The binder covers a largely helical surface of its target, a MarR family transcriptional regulator from Treponema, where hydrophobic side chains mingle with polar and charged ones.

Target sequence: MEHMDSSSLVSLISNIHTAASDFLEEKLKEYGLPDMVSSHGFILYRLSLAERLTMGELAQLVNRNKSTVTVLIRKLEAAGFVEREVSEKDSRVVYIKLTPQGREYNDKTKDISRQLIERCYQGFSPEERQTTFALLKRIFNNFKN

Starting binder, an 82-residue minibinder: GAEEIRAELIAGASSLLSVLPPEEQRELVARFEARLRASGGTTLIDFDSAMFDVLEGVDPEELVWLPLRTHLFHRDFRRRHR

Every structure and outcome here comes from computer modelling, with nothing measured. Each trial mutates the incumbent, the best design so far. Mutations are always in the binder, and the residues they contact belong to the target.

Trial 1 combines p.Asp48Gly and p.Phe52His in helix 3 with p.Glu56Gln in the following loop. Asp48 grazes the target's Phe140, Phe52 rests against it, and Glu56 has no stable partner. What does this do to binding?

Prediction: Computed affinity holds about level, and the incumbent stays. His52 leans on Lys137 instead, and the binder's Ile45 loses Phe140, suggesting that this patch tolerates some rearrangement.

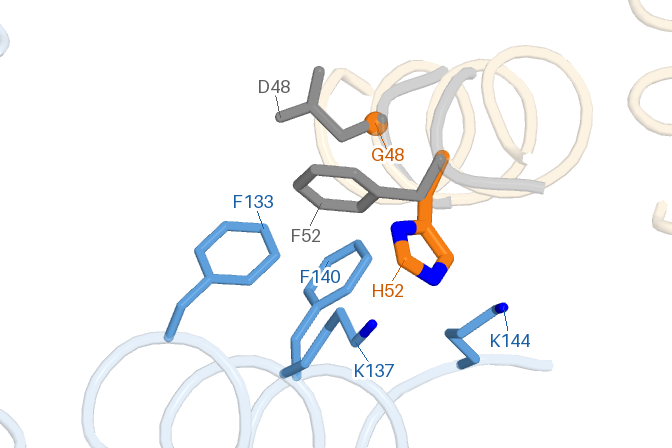
p.Phe52His and p.Asp48Gly near target Lys137 and Phe140, with old side chains gray, new ones orange and target residues blue. The close-ups each come from a single predicted structure, whose polar contacts are dashed; the text follows the consensus of the predictions, so the two can differ.

Trial 2 makes p.Asp53Leu in helix 3, replacing a residue that forms a salt bridge with the target's Lys144. How much does that pairing matter?

Prediction: Modelled binding is essentially unchanged, so the incumbent remains. Leu53 only brushes Lys144, and the binder's Ser49 loses its hydrogen bond to that lysine. These polar links appear dispensable.

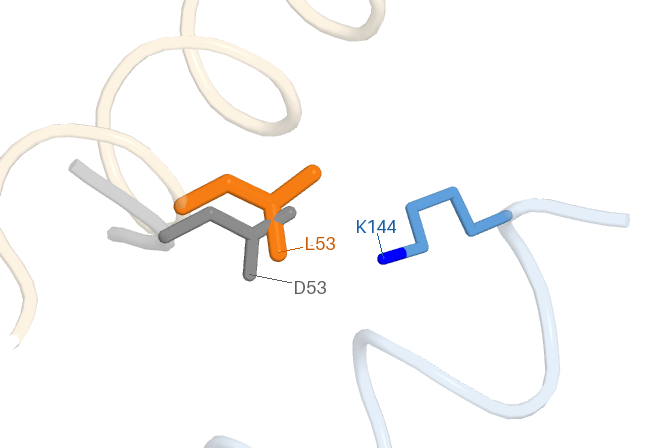
p.Asp53Leu beside target Lys144.

Trial 3 pairs p.Leu16Ala in helix 1 with p.Arg69Gln in helix 4. Leu16 has no steady contact, while Arg69 hydrogen-bonds to the target's Asn106. Which way does affinity move?

Prediction: The pair is predicted to strengthen binding, and this design becomes the incumbent. Neither new residue holds a steady contact, and the binder's Pro67 loses Ser113, so the contacts do not explain the gain.

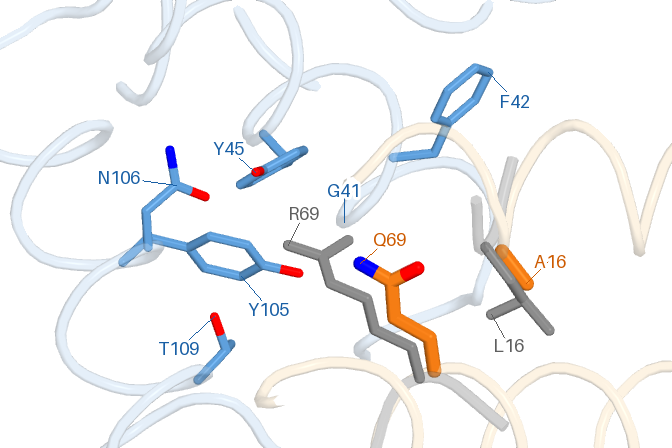
p.Arg69Gln and p.Leu16Ala, with target Phe42, Tyr45 and Asn106.

Trial 4 brings p.Arg75Phe and p.Asp76Trp to helix 4. Arg75 forms a salt bridge with the target's Glu25 and a hydrogen bond to the Met36 backbone. Asp76 touches Val37 and hydrogen-bonds to Ser38, including its backbone. How do aromatics fare here?

Prediction: Predicted affinity falls sharply, and both mutations are dropped. The binder can no longer be placed reliably. Bulky rings probably cannot replace this polar network, though the two effects cannot be separated.

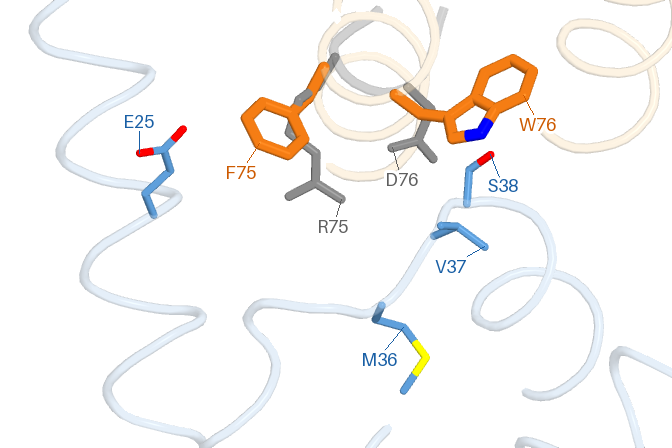
p.Arg75Phe and p.Asp76Trp, with target Glu25, Met36, Val37 and Ser38.

Trial 5 makes p.Ala16Leu, p.Arg35Glu and p.His71Tyr. Ala16 has no steady partner, and Arg35 in helix 2 lies near the target's similarly charged Lys144. His71 in helix 4 touches Ser21 and Leu24 and hydrogen-bonds to Glu25. What is the net effect?

Prediction: Predicted affinity rises, and all three mutations enter the incumbent. Tyr71 keeps the histidine's interactions and also lies against Glu25, while Leu16 and Glu35 have no steady contacts. Elsewhere, the binder's Gln69 gains a hydrogen bond to Tyr105. The larger ring and relief of charge repulsion are both plausible contributors.

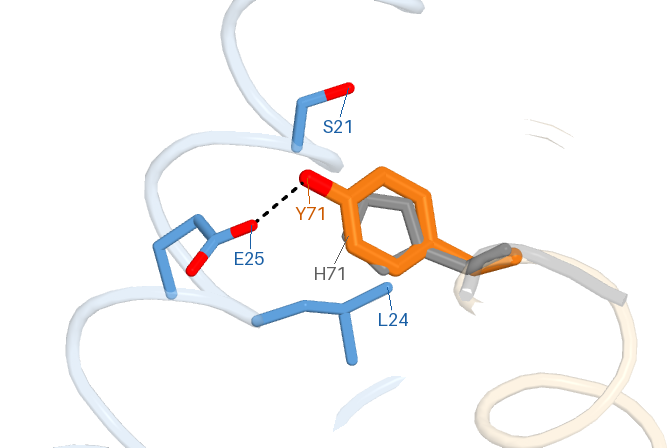
p.His71Tyr against target Ser21, Leu24 and Glu25.

Trial 6 tests p.Leu72Gly, at a helix 4 position that sits against the target's Ser38. Does this side chain matter?

Prediction: Its removal is predicted to weaken binding greatly, and the incumbent stands. Gly72 hardly reaches Ser38, and new helix 1 contacts do not compensate. Glycine probably leaves a gap and may also loosen the helix.

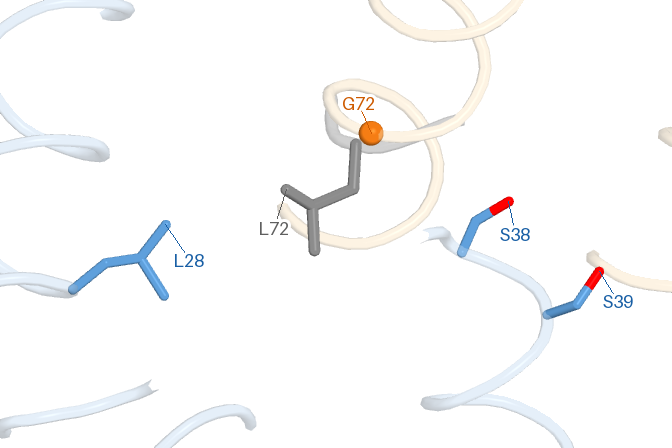
p.Leu72Gly near target Leu28, Ser38 and Ser39.

Trial 7 introduces p.Trp65Arg at the start of helix 4. Trp65 lies along the target's Lys110 and hydrogen-bonds through its backbone to Ser113. What does arginine do in its place?

Prediction: Expected affinity rises, and Arg65 is carried forward. It keeps both interactions, reaches Tyr45 and hydrogen-bonds to the Asn106 backbone. A long, flexible side chain with a hydrogen-bonding tip seems to suit this site, despite the nearby lysine.

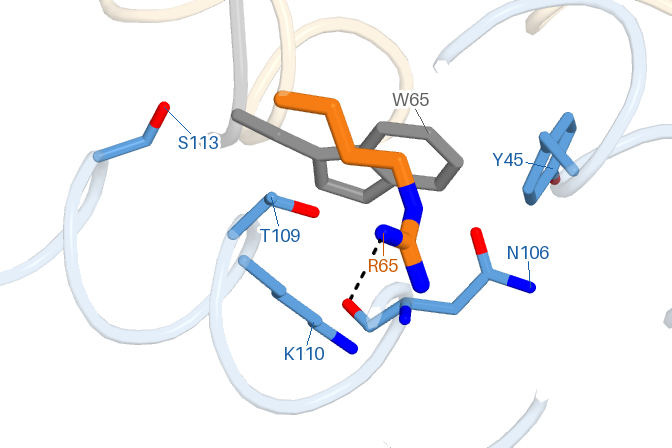
p.Trp65Arg among target Tyr45, Asn106, Lys110 and Ser113.

Trial 8 joins p.Pro22Val in helix 2 with p.Pro67Tyr in helix 4. Pro22 has no lasting contact, while Pro67 nestles against the target's Ser113 and Ile117. What follows from replacing these prolines?

Prediction: Predicted affinity falls, and neither mutation is kept. Val22 finds no partner and Tyr67 meets the same ones as proline, but the binder's Arg65 loses its backbone hydrogen bond to Ser113. The ring may displace the start of helix 4.

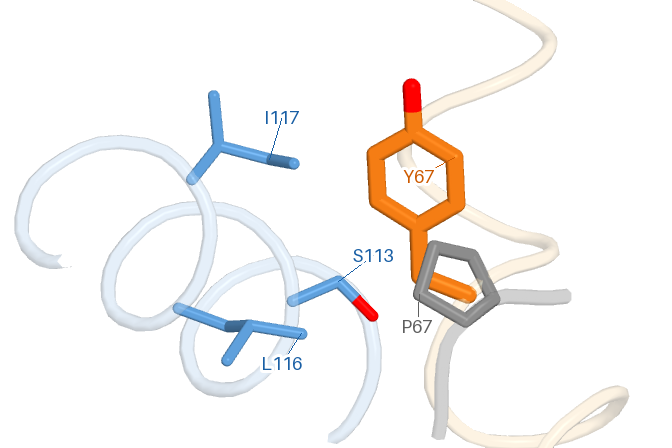
p.Pro67Tyr beside target Ser113, Leu116 and Ile117.

Trial 9 combines p.Phe52Val with p.Leu68Gln. Phe52 now touches the target's Lys137 and Phe140. Leu68, in helix 4, sits among Leu28, Thr109, Ile112 and Ser113, with a backbone hydrogen bond to Ser113. How does the interface respond?

Prediction: Modelled binding weakens markedly, leaving the incumbent in place. Val52 loses Phe140, Gln68 touches only Leu24 and Thr109, and the backbone bonds from positions 65 and 68 to Ser113 disappear. A polar amide probably suits this largely hydrophobic pocket poorly, although Val52 may share the cost.

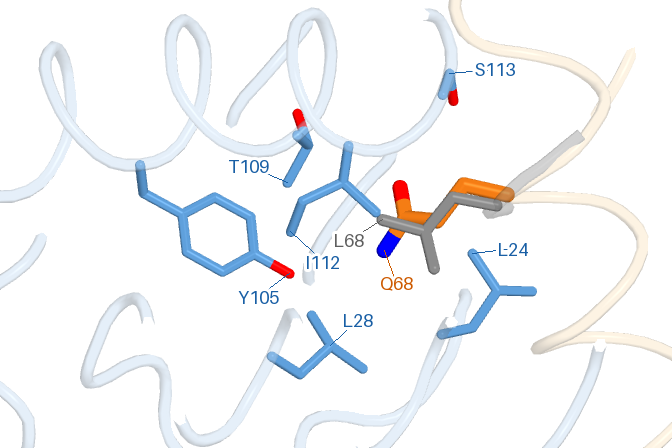
p.Leu68Gln among target Leu24, Leu28, Thr109, Ile112 and Ser113.

Trial 10 makes p.Pro21Gln, at a loop position without steady contacts, and p.Ile45Met in helix 3, where Ile45 touches the target's Phe140. Does a longer side chain make a difference?

Prediction: Computed affinity scarcely moves, and the incumbent is retained. Gln21 stays unpartnered, while Met45 extends to Phe143 and Lys144. More contact with this patch seems to bring little by itself.

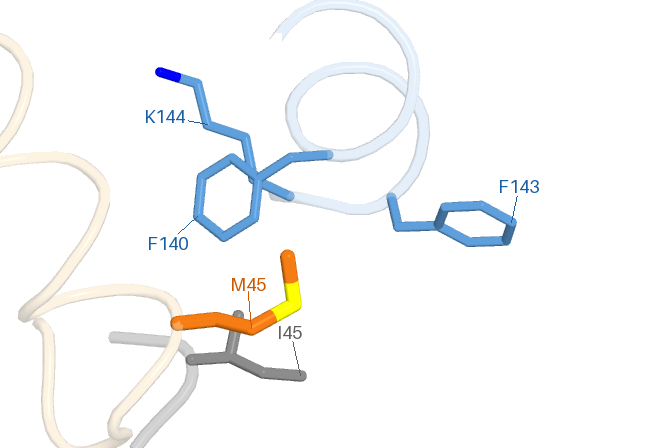
p.Ile45Met with target Phe140, Phe143 and Lys144.

Trial 11 pairs p.Ser18Asp in helix 1 with p.Leu72Met. Ser18 touches the target's Arg46 and hydrogen-bonds to it through the backbone, while Leu72 rests on Ser38. What do these exchanges bring?

Prediction: Together they are predicted to strengthen binding, giving a new incumbent. Asp18 forms a salt bridge with Arg46 and touches Tyr45. Met72 spreads across Met36, Val37 and Ser38, and the binder's Arg65 gains a hydrogen bond to Thr109. Charge pairing, fuller packing or both could be responsible.

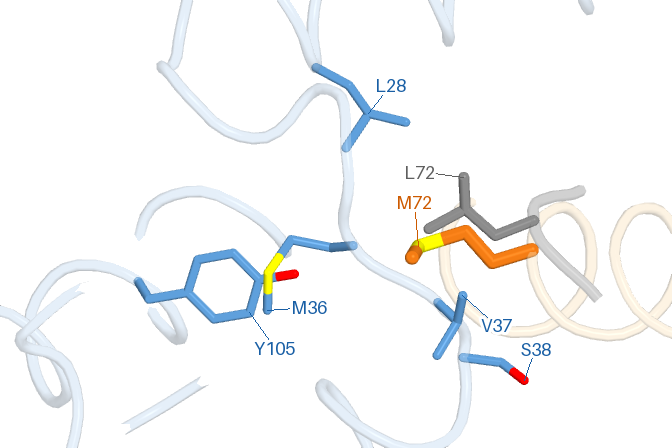
p.Leu72Met alongside target Met36, Val37 and Ser38.

Trial 12 tries p.Val19Met in helix 1 together with p.Pro67Tyr. Val19 leans on the target's Tyr45, and Pro67 on Ser113 and Ile117. How does this combination fare?

Prediction: Expected affinity drops, and the incumbent holds. Both new residues keep the old partners, but the binder's Arg65 loses its hydrogen bonds to Thr109 and Ser113 and its packing against Lys110. The recurring disturbance points toward Tyr67, without isolating it.

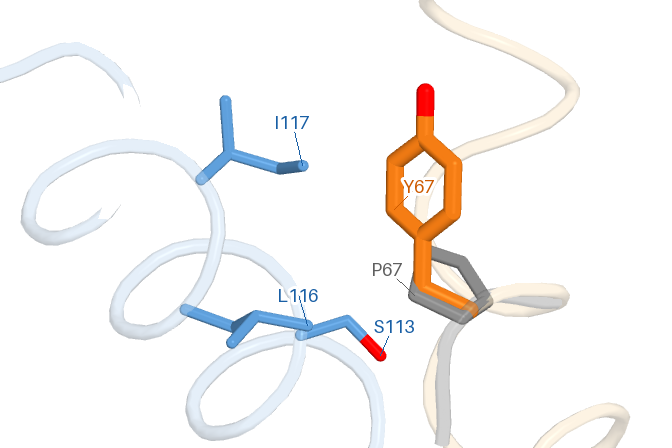
p.Pro67Tyr next to target Ser113, Leu116 and Ile117.

Trial 13 combines p.Tyr71Ile with p.Asp76Trp. Tyr71 covers the target's Ser21, Leu24 and Glu25, hydrogen-bonding to the glutamate, and Asp76 engages Val37 and Ser38. What happens with more hydrophobic residues here?

Prediction: Predicted affinity falls steeply, and the pair is discarded. No dependable bound arrangement emerges. Both designs containing Trp76 behave this way, suggesting that Asp76 matters, though it is never changed alone.

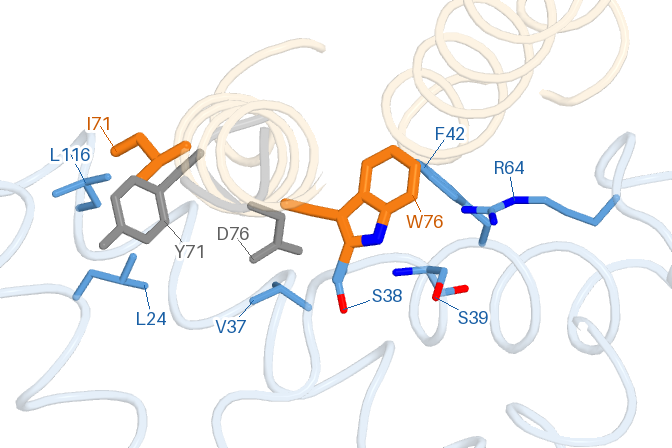
p.Tyr71Ile and p.Asp76Trp, with target Leu24, Val37, Ser38 and Phe42.

Trial 14 makes p.Pro67Phe alone, again where proline meets the target's Ser113 and Ile117. What does a ring without a hydroxyl do?

Prediction: It is predicted to weaken binding, so Pro67 stays. Phe67 keeps those partners, but the binder's Arg65 loses its bonds to Thr109 and Ser113, and new salt bridges from the binder's Glu61 do not make up for the change. Aromatic bulk, or the loss of proline's rigidity, probably unsettles this end of the helix.

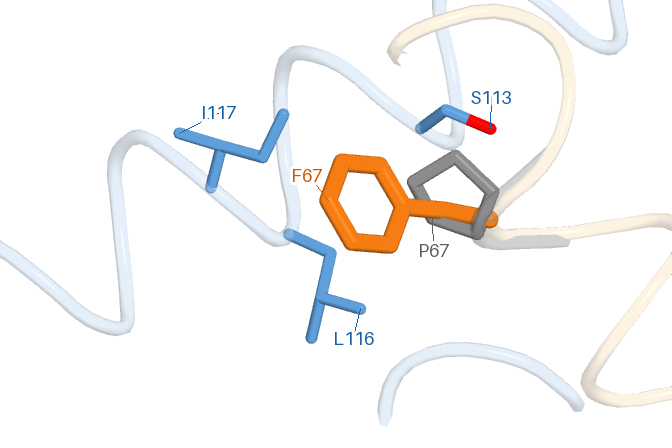
p.Pro67Phe facing target Ser113, Leu116 and Ile117.

Trial 15 couples p.Ser14Asn in helix 1 with p.Asp48Ile. Ser14 skims the target's Asn63, and Asp48 now sits against Phe140. Which way does binding go?

Prediction: Modelled affinity declines, and the incumbent remains. Asn14 just reaches Leu61, Ile48 keeps Phe140, and the binder's Arg65 loses its Thr109 bond. The local contacts offer no clear explanation.

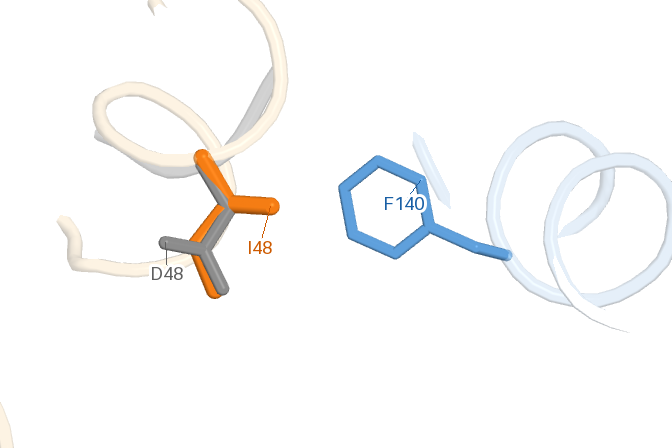
p.Asp48Ile beside target Phe140.

Trial 16 makes p.Ser14Tyr and p.Phe73Asp. Ser14 lightly touches the target's Asn63, while Phe73 in helix 4 lies against Phe42. What comes of adding one ring and removing another?

Prediction: Computed binding is far weaker, and neither mutation survives. Tyr14 settles on Asn63 and Asp73 hydrogen-bonds to Ser38, but the binder's Ala11, Leu16 and Val19 lose Asn63, Phe42 and Tyr45, respectively. Uncovering Phe42 may be costly, or Tyr14 may push helix 1 away.

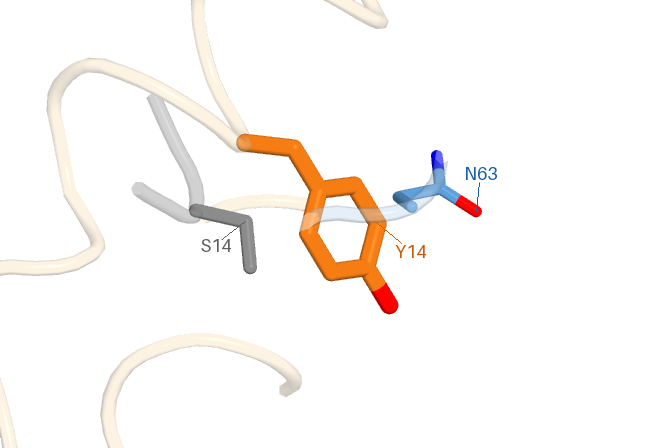
p.Ser14Tyr at target Asn63.

Trial 17 pairs p.Phe52Gln with p.Arg65Ile. Phe52 touches the target's Lys137 and Phe140. Arg65 lies against Tyr45 and Lys110 and hydrogen-bonds to Thr109 and, through its backbone, Ser113. How does affinity respond?

Prediction: Predicted affinity falls a long way, and the incumbent stands. Gln52 keeps its partners. Ile65 retains Lys110 and the backbone bond, but loses Tyr45 and can only press against Thr109. Losing arginine's reach and polar tip is a likely cause, though Gln52 may contribute.

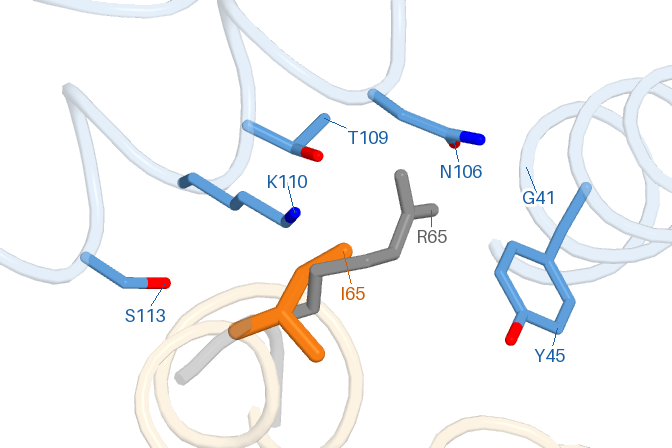
p.Arg65Ile among target Tyr45, Thr109, Lys110 and Ser113.

The best design is the one from trial 11, predicted to bind far more strongly than the start and with a confidently modelled interface. It carries p.Ser18Asp, p.Arg35Glu, p.Trp65Arg, p.Arg69Gln, p.His71Tyr and p.Leu72Met.

Final binder: GAEEIRAELIAGASSLLDVLPPEEQRELVARFEAELRASGGTTLIDFDSAMFDVLEGVDPEELVRLPLQTYMFHRDFRRRHR

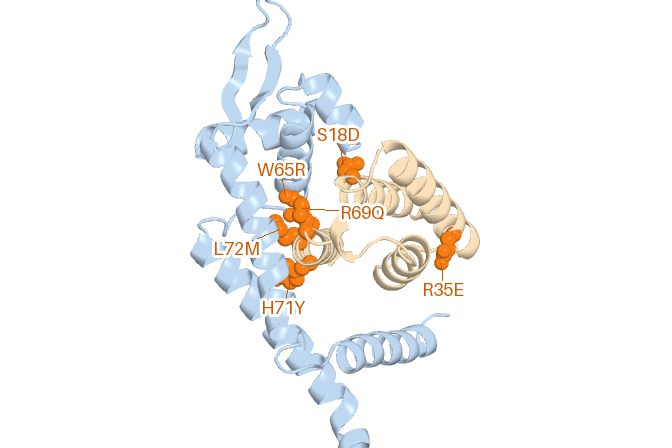
The final complex, with the target pale blue, the binder pale orange and side chains that differ from the start as orange spheres.

The predictions favor an interface carried by the binder's helix 4. The clearest evidence supports arginine at 65, reaching the target's Tyr45 and Thr109, proline at 67 beside Ser113, and a substantial hydrophobic side chain at 72 over Ser38. Combined mutations also point to leucine at 68 for the pocket around Leu28 and Ile112, tyrosine at 71 beside Glu25, and phenylalanine at 73 on Phe42. They likewise favor keeping Arg75 and Asp76 to bond with the target's Glu25 and Ser38.

In helix 1, the predictions lean toward aspartate at 18, opposite the target's Arg46, and keeping the small serine at 14. Helix 3 tolerates some changes around the target's Phe140 and Lys144, although none tried improves predicted binding. They disfavor aromatics at 67, glycine at 72, and combinations that put polar residues at 68 or 73, isoleucine at 65 or tryptophan at 76.